Refining an antibody Fv against a MoaD/ThiS family protein

The target is a MoaD/ThiS family protein from Alphaproteobacteria.

Target sequence: MLHIRYFASLRDQMGRTEESLETTASTPKALIAELQARDRQAELLGEPFVRIIINDEIAELESPLSPGDTVAFCPPFSGG

Starting Fv, with heavy (HC) and light (LC) chains each numbered sequentially: VH: EVQLQQSGAELVRPGALVKLSCKASGFTDTDYEIHWVKQRPEQGLELIGWIMMGEGYGIYDPKFQDKASITADTSSNTAYLQLSSLTSEDTAVYYCARPLSISFFYWGQGTTLTVSS VL: DIKMTQSPSSMSASLGESVTITCKASRDIGDGLSWYQQKPWKSPKTLIYYADKLEDGVPSRFSGSGSGQDYSLTISSLESDDTATYYCLQTYGSYYTFGSGTKLELK

Predicted complex (target, then binder):
């Protein structure tokens, strides 16, 4: 079980602020791929400059995930 | 006028705790970020972490997870940086900044913290 | 984590000359690079954003160039007011990092 949060404009673009997912994904890269396979809107999560947070720490695509973690996605600083 | 106003200089002893503030004004949106950056003499600039003002909880560079606590008071548009267990390595100028685009930041004036026995 | 290698660490130049400062990223950062000027006891000031876009109010003698991993700041027609430390900043991905800085002095 992972907890997923969407910050700022990603809330509107994903149509939700959060969700929970039963998954075997062990990295944000794998998690994004799984989300994209089931939801076209999740293509945005793979775009450049999207920021990844695990719990309260800045993270990367290859950072390790553990059961119960919260993965948050934050959009680029601006749409410019 | 867009402004980030930081609290005044601090002189503290090792082992103490300090809370620095950064008040934002002149911004019309409620979903903005305040970033905290440390600059030691003869050393560069380091990201400490940031807070999304609308969400209200801090996000940290792992190097600062056990040193820093970032909070906000949305009613006063103020972000806070709390530093604990202070040592001489914490002597620095601390900036708050608001990113407006991928590469453009408004900067506060900086707060000098001196940790001295 | 994306490392920024900025060079040189310091330089001296004469009024009216041109200088170039470089930053190299450890991976492609998609033009997510900016350049800042910082004078003693002052906060950083934006010069260039998105690698080559000049901030309003910054003289056109400042210019940015580069792409991918390799970026440069060029300051032409140097003036005494250009004495400062210059930093690059990358904001690609979740981490962002500053270059180590280049101290420029006018002789």
């Amino acid at each position: 079980m992972l907890h997923i949060r969407y910050f700022a404009s990603l809330r509107d673009q994903m149509g939700r602020t959060e969700e929970s997912l039963e998954t075997t994904a062990s990295t944000p890269k794998a998690l994004i791929a799984e989300l994209q396979a089931r939801d076209r809107q999740a293509e945005l999560l793979g775009e450049p400059f999207v920021r990844i947070i695990i719990n309260d720490e800045i993270a990367e695509l290859e950072s390790p995930l553990s059961p119960g973690d919260t993965v948050a996605f934050c959009p680029p600083f601006s749409g410019g | 006028e867009v402004q980030l106003q930081q609290s005044g200089a601090e002189l503290v002893r090792p082992g103490a705790l300090v809370k620095l503030s950064c008040k934002a004004s002149g911004f019309t949106d409620t979903d903005y970020e305040i970033h905290w950056v440390k600059q030691r003499p003869e050393q560069g600039l380091e990201l400490i972490g940031w807070i999304m003002m609308g969400e209200g909880y801090g996000i940290y560079d792992p190097k600062f997870q056990d040193k820093a606590s970032i909070t906000a008071d949305t009613s006063s548009n103020t972000a806070y940086l709390q530093l604990s267990s202070l040592t001489s390595e914490d002597t620095a100028v601390y900036y708050c900044a608001r990113p407006l685009s991928i590469s453009f930041f408004y900067w506060g004036q900086g707060t000098t913290l001196t940790v001295s026995s | 984590d994306i490392k920024m290698t900025q060079s040189p660490s310091s330089m001296s130049a004469s009024l009216g000359e041109s200088v170039t400062i470089t930053c190299k990223a450890s991976r492609d950062i998609g033009d997510g690079l900016s350049w800042y000027q910082q004078k003693p006891w002052k906060s950083p000031k934006t010069l260039i954003y998105y690698a080559d876009k000049l901030e309003d109010g910054v003289p056109s003698r400042f210019s940015g160039s580069g792409s991918g991993q390799d970026y440069s700041l060029t300051i032409s027609s140097l003036e005494s007011d250009d004495t400062a430390t210059y930093y690059c900043l990358q904001t690609y991905g979740s981490y962002y990092t500053f270059g180590s800085g280049t101290k420029l002095e006018l002789k």

All structures and binding outcomes here are computational predictions, and none has been measured.

With HC Y57N, HC P99R, LC I29V and LC G30N installed, the binder is predicted to be far inferior to the starting design. No reliable pose emerges. Originally HC Y57 rests against target F7 and HC P99 against target F77, while both LC residues graze target F49. Disturbing these aromatic contacts may be costly, but no single replacement can be blamed.

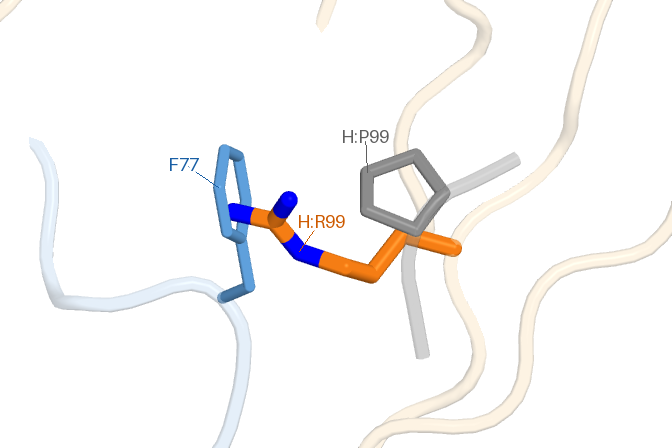
HC P99R overlaid on the earlier pose near target F77, with the old side chain gray, the new orange and the target blue. Dashes in these pictures mark polar contacts in a single prediction; the text goes by what most predictions agree on, which may be fewer bonds.

The binder bearing HC W50Y and HC I59Y is expected to hold the target less well than the starting design. These CDR-H2 positions originally cover target I53, with HC W50 also reaching target I58. The pose shifts: HC Y50 meets target A8, and HC Y59 only brushes target S78. The more polar tyrosines seem a poorer match for the isoleucine patch.

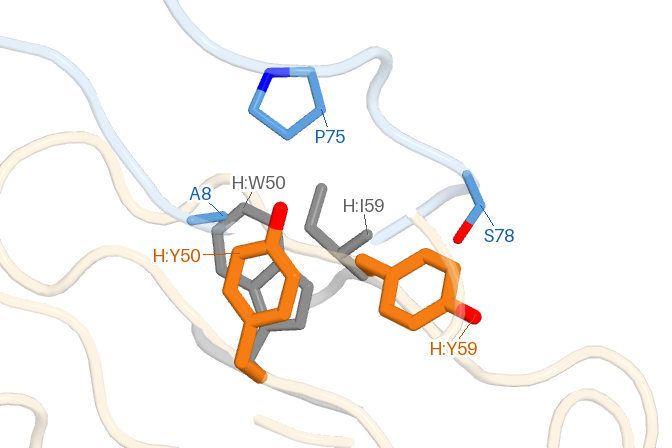
HC W50Y and HC I59Y near target A8, P75 and S78, with the old binder overlaid on the new pose.

For the HC I59K, LC S94W variant, predicted affinity falls steeply, and no dependable complex forms. LC S94, in CDR-L3, normally hydrogen-bonds to the backbone of target I52 and A59. Tryptophan is much bulkier and lacks the hydroxyl, while lysine puts a charge where HC I59 meets target I53. Either could be responsible.

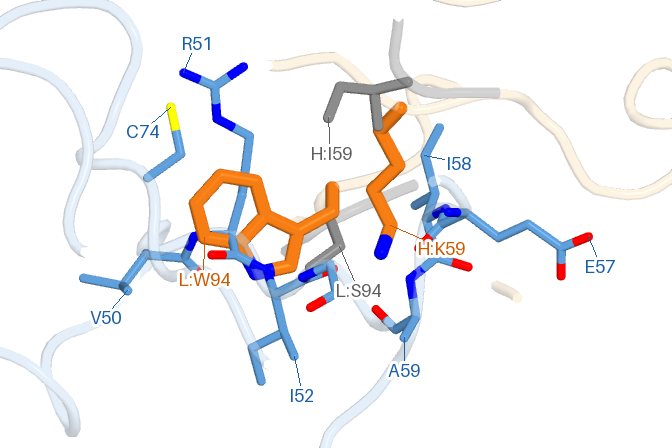
LC S94W and HC I59K overlaid on the earlier pose near target R51, I52, I53 and A59.

With HC G58R, HC L100F, LC G32S and LC G93V installed, the modelled binder is much weaker and has no trustworthy pose. The original residues only skim target D56, S78, F49 and R51, respectively. Every replacement adds bulk and most remove a glycine, so crowding or backbone strain is plausible.

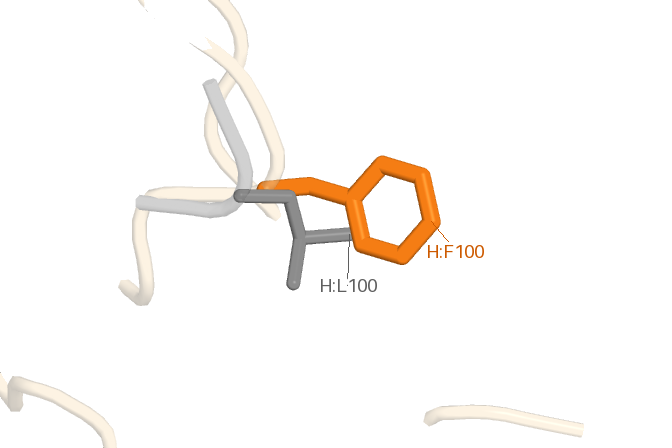
HC L100F overlaid on the earlier pose, with no target residue close enough to draw.

The binder bearing HC F104L and LC Y95R is predicted to grip the target better, and becomes the working design. HC position 104 makes no lasting contact either way. LC Y95 lies along target I58, A59 and E60; arginine keeps the I58 contact, loses a hydrogen bond there, and bonds through its backbone to E60. LC S94 also gains a backbone bond to target E60 as LC D1 loses one. Positive charge may suit this acidic neighborhood, although no salt bridge appears.

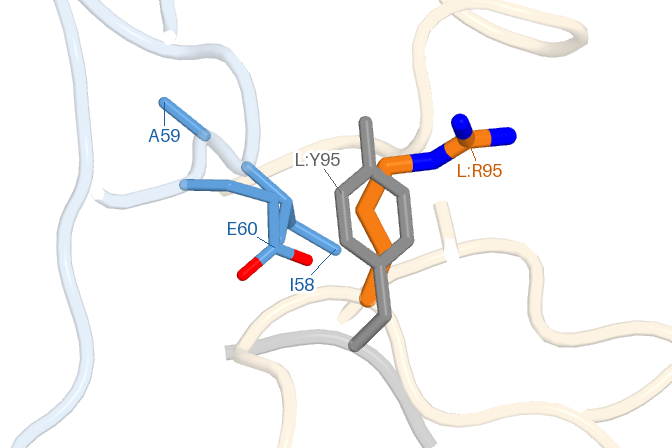
LC Y95R beside target I58, A59 and E60.

For the LC G30S, LC T91V variant, computed affinity improves, and both replacements are kept. LC position 30 still grazes target F49, and LC position 91 still touches target F77. Valine replaces threonine's hydroxyl with a methyl, which may suit a phenyl ring, but the contacts show no clear reason for the gain.

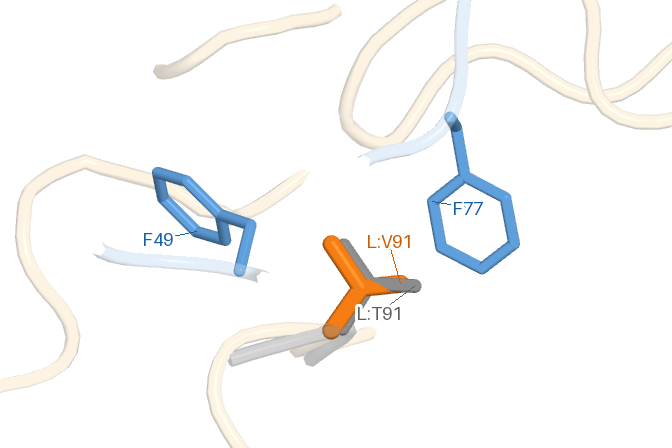
LC T91V beside target F49 and F77.

With HC P99V and LC Y92L installed, the binder is predicted to be far inferior to the working design. In CDR-H3, proline's close contact with target F77 fades to a light touch. LC L92 still meets target F49, though without an aromatic ring, and LC S94 loses its bond to target E60. A looser fit around the phenylalanines is a likely cause.

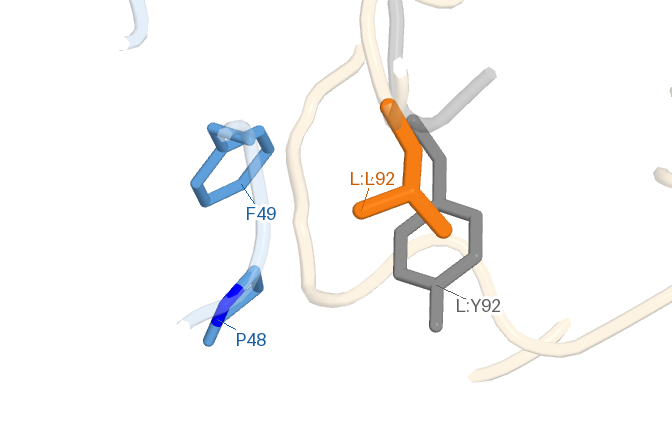
LC Y92L beside target P48 and F49.

The binder bearing LC G32F and LC S94G is expected to attach much more weakly. LC F32 makes fuller contact with target F49, but LC G94 gives up the serine's hydrogen bonds to target I52, A59 and E60, and HC W50 leaves target I53 and C74. The added aromatic contact apparently cannot make up for these losses.

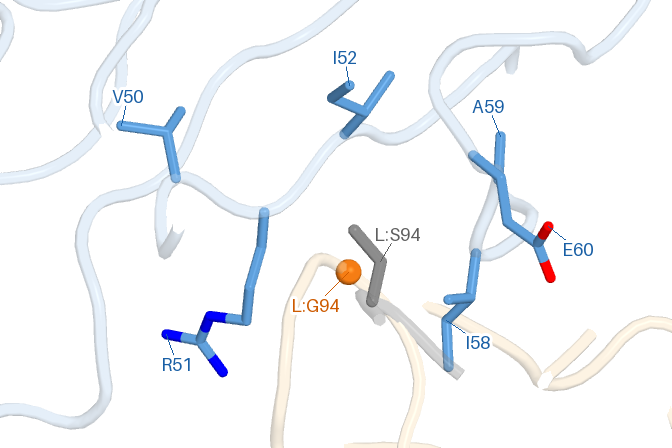
LC S94G near target R51, I52, A59 and E60.

For the HC H35I, HC E55Q, HC I59K, HC F105E variant, predicted affinity drops sharply, leaving no credible pose. In the working design, HC H35 and HC F105 touch target F77, HC I59 covers target I53 and I58, and HC E55 forms a salt bridge with target R11. The variant neutralizes that acid and puts charges against nonpolar surfaces, any of which could hurt.

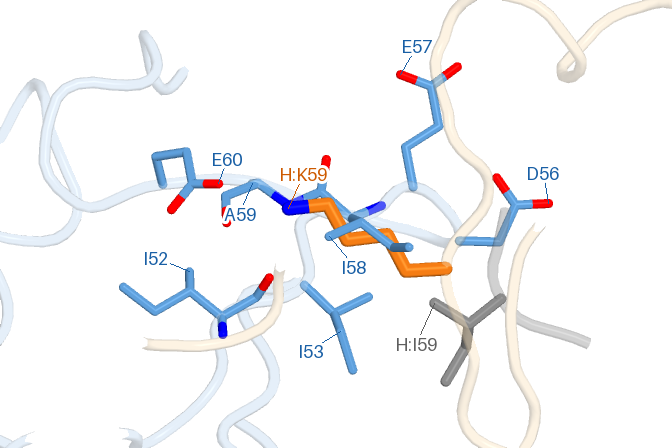
HC I59K overlaid on the earlier pose near target I53, D56 and I58.

With HC E33D and HC E55D installed, the modelled binder is superior and becomes the working design. HC D55 keeps the contacts with target F7 and R11. In CDR-H1, HC D33 trades the salt bridge with target R51 for a hydrogen bond to target S78, while HC H35 and HC W50 now engage R51. The shorter acids may let their neighbors settle more closely.

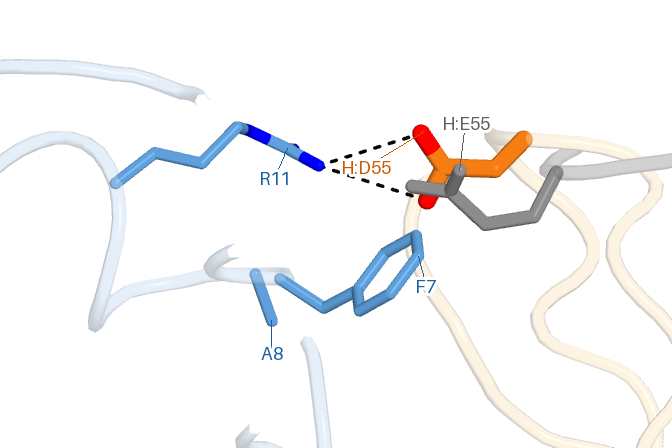
HC E55D beside target F7, A8 and R11.

The binder bearing HC D33L and LC Y96E is predicted to hold far less well than the working design. HC L33 touches target C74 but cannot hydrogen-bond to target S78. LC Y96 lies against target R51 and hydrogen-bonds to it; glutamate substitutes a salt bridge, and LC S94 loses its backbone bond to that arginine. A new charge pair is thus no guarantee of improvement.

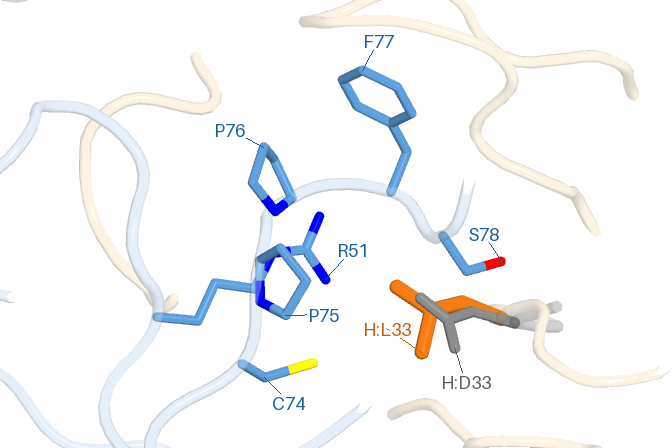
HC D33L near target R51, C74, F77 and S78.

For the HC R98I, LC S94D variant, computed affinity declines steeply. HC I98 loses the arginine's light contact with target S78. LC D94 keeps the hydrogen bond to target I52 but not those to R51, A59 and E60, and LC R95 also lets go of target E60. Aspartate probably fits this network poorly.

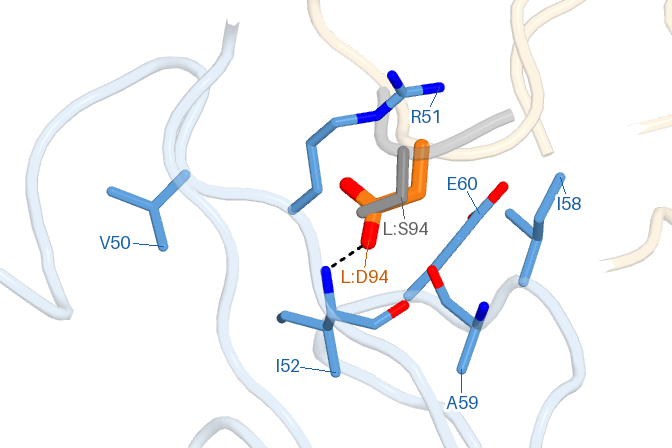
LC S94D near target R51, I52, A59 and E60.

With LC Y50D and LC S94T installed, the binder is expected to be far inferior, and no pose is convincing. Aspartate removes a CDR-L2 ring that rests against target F49. Threonine retains a hydroxyl, but its extra methyl may crowd the target backbone. The two effects cannot be separated.

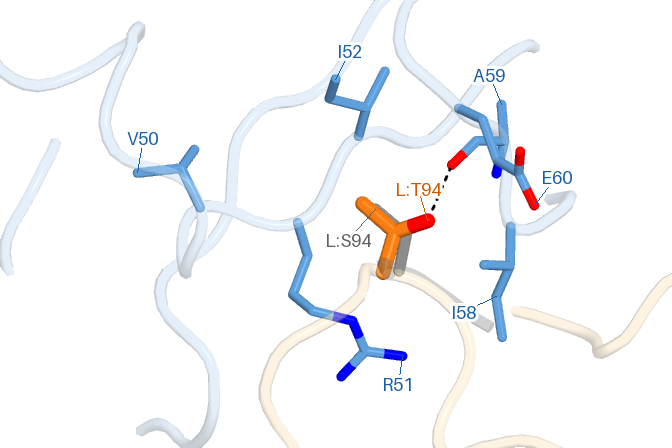
LC S94T overlaid near target R51, I52, A59 and E60.

The binder bearing HC D29E and HC M52F is predicted to bind less well. The longer acid loses the hydrogen bond from HC D29 to the backbone of target G80. HC F52 keeps methionine's contacts with target F7 and C74 and adds target I53. The lost bond or the rigid ring may outweigh that extra contact.

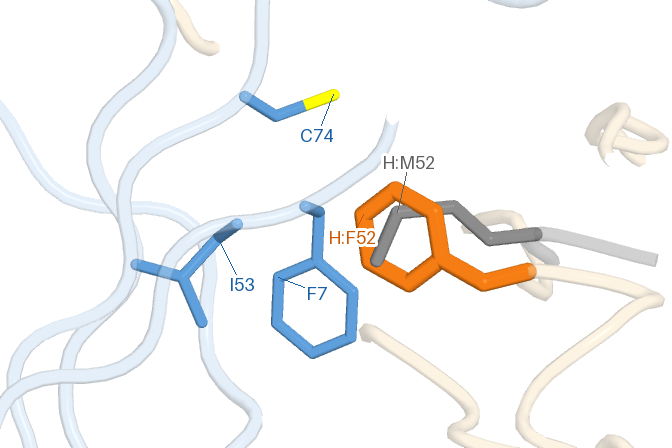
HC M52F beside target F7, I53 and C74.

For the HC M52Y, LC S94D variant, predicted affinity falls greatly, with no reliable complex. Tyrosine brings a polar ring to the site beside target F7 and C74, and aspartate again replaces the hydrogen-bonding serine. Every replacement tried at LC S94 accompanies a large decline, though always alongside another change.

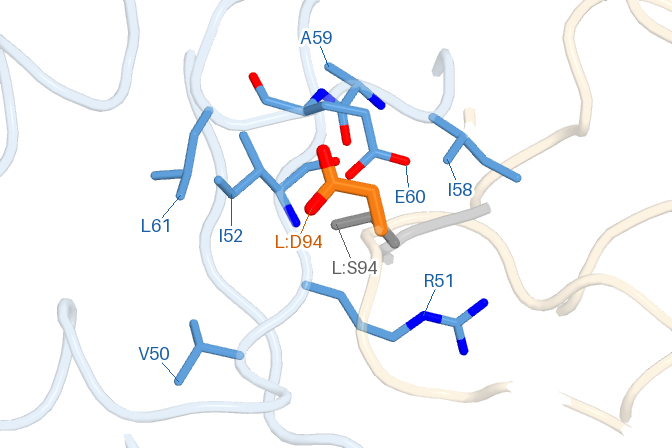
LC S94D overlaid on the earlier pose near target R51, I52, A59 and E60.

With HC T30D, HC G54L, HC G56E and HC S103G installed, the modelled binder is superior, and all four are kept. None of these positions has a stable contact beforehand, and afterward only HC L54 brushes target R11. Nearby, HC D55 gains a salt bridge with target R5 and HC W50 regains target C74, although HC D31 approaches the like-charged target D12. The benefit is probably indirect.

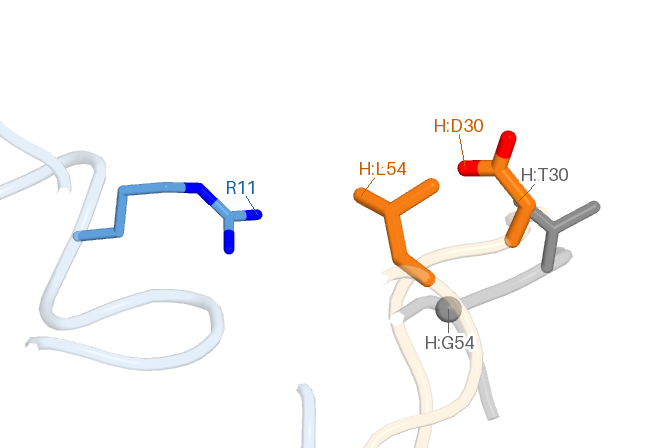
HC G54L and HC T30D, shown with target R11.

This variant is the best design overall, predicted with a confident interface to bind far better than the start. It carries HC T30D, E33D, G54L, E55D, G56E, S103G and F104L, with LC G30S, T91V and Y95R.

Final sequence: VH: EVQLQQSGAELVRPGALVKLSCKASGFTDDDYDIHWVKQRPEQGLELIGWIMMLDEYGIYDPKFQDKASITADTSSNTAYLQLSSLTSEDTAVYYCARPLSIGLFYWGQGTTLTVSS VL: DIKMTQSPSSMSASLGESVTITCKASRDISDGLSWYQQKPWKSPKTLIYYADKLEDGVPSRFSGSGSGQDYSLTISSLESDDTATYYCLQVYGSRYTFGSGTKLELK

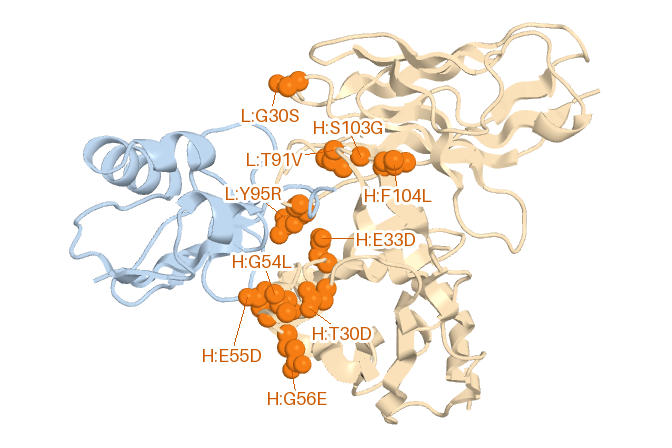
The final complex, with the target pale blue, the binder pale orange and side chains that differ from the start as orange spheres.

The predictions favor nonpolar cover, from HC W50, M52 and I59, over the target's F7, I53, I58 and C74. Target F49 suits the rings of LC Y50 and Y92, and target F77 the aliphatic HC P99 and I102. Short acids at HC 31 and 55 pair with target R11, the latter also with R5, while target R51 takes hydrogen bonds from HC H35 and LC Y96, and target S78 from HC R98.

They also favor keeping the backbone bonds from HC Y60 to target D56 and I58 and from LC R95 to target E60, and above all a small serine at LC 94, reaching target R51, I52, A59 and E60. Although the replacements are never tested singly, the predictions argue against changing that serine, putting charge on the nonpolar patches, or placing aromatic rings at HC 52 and 59.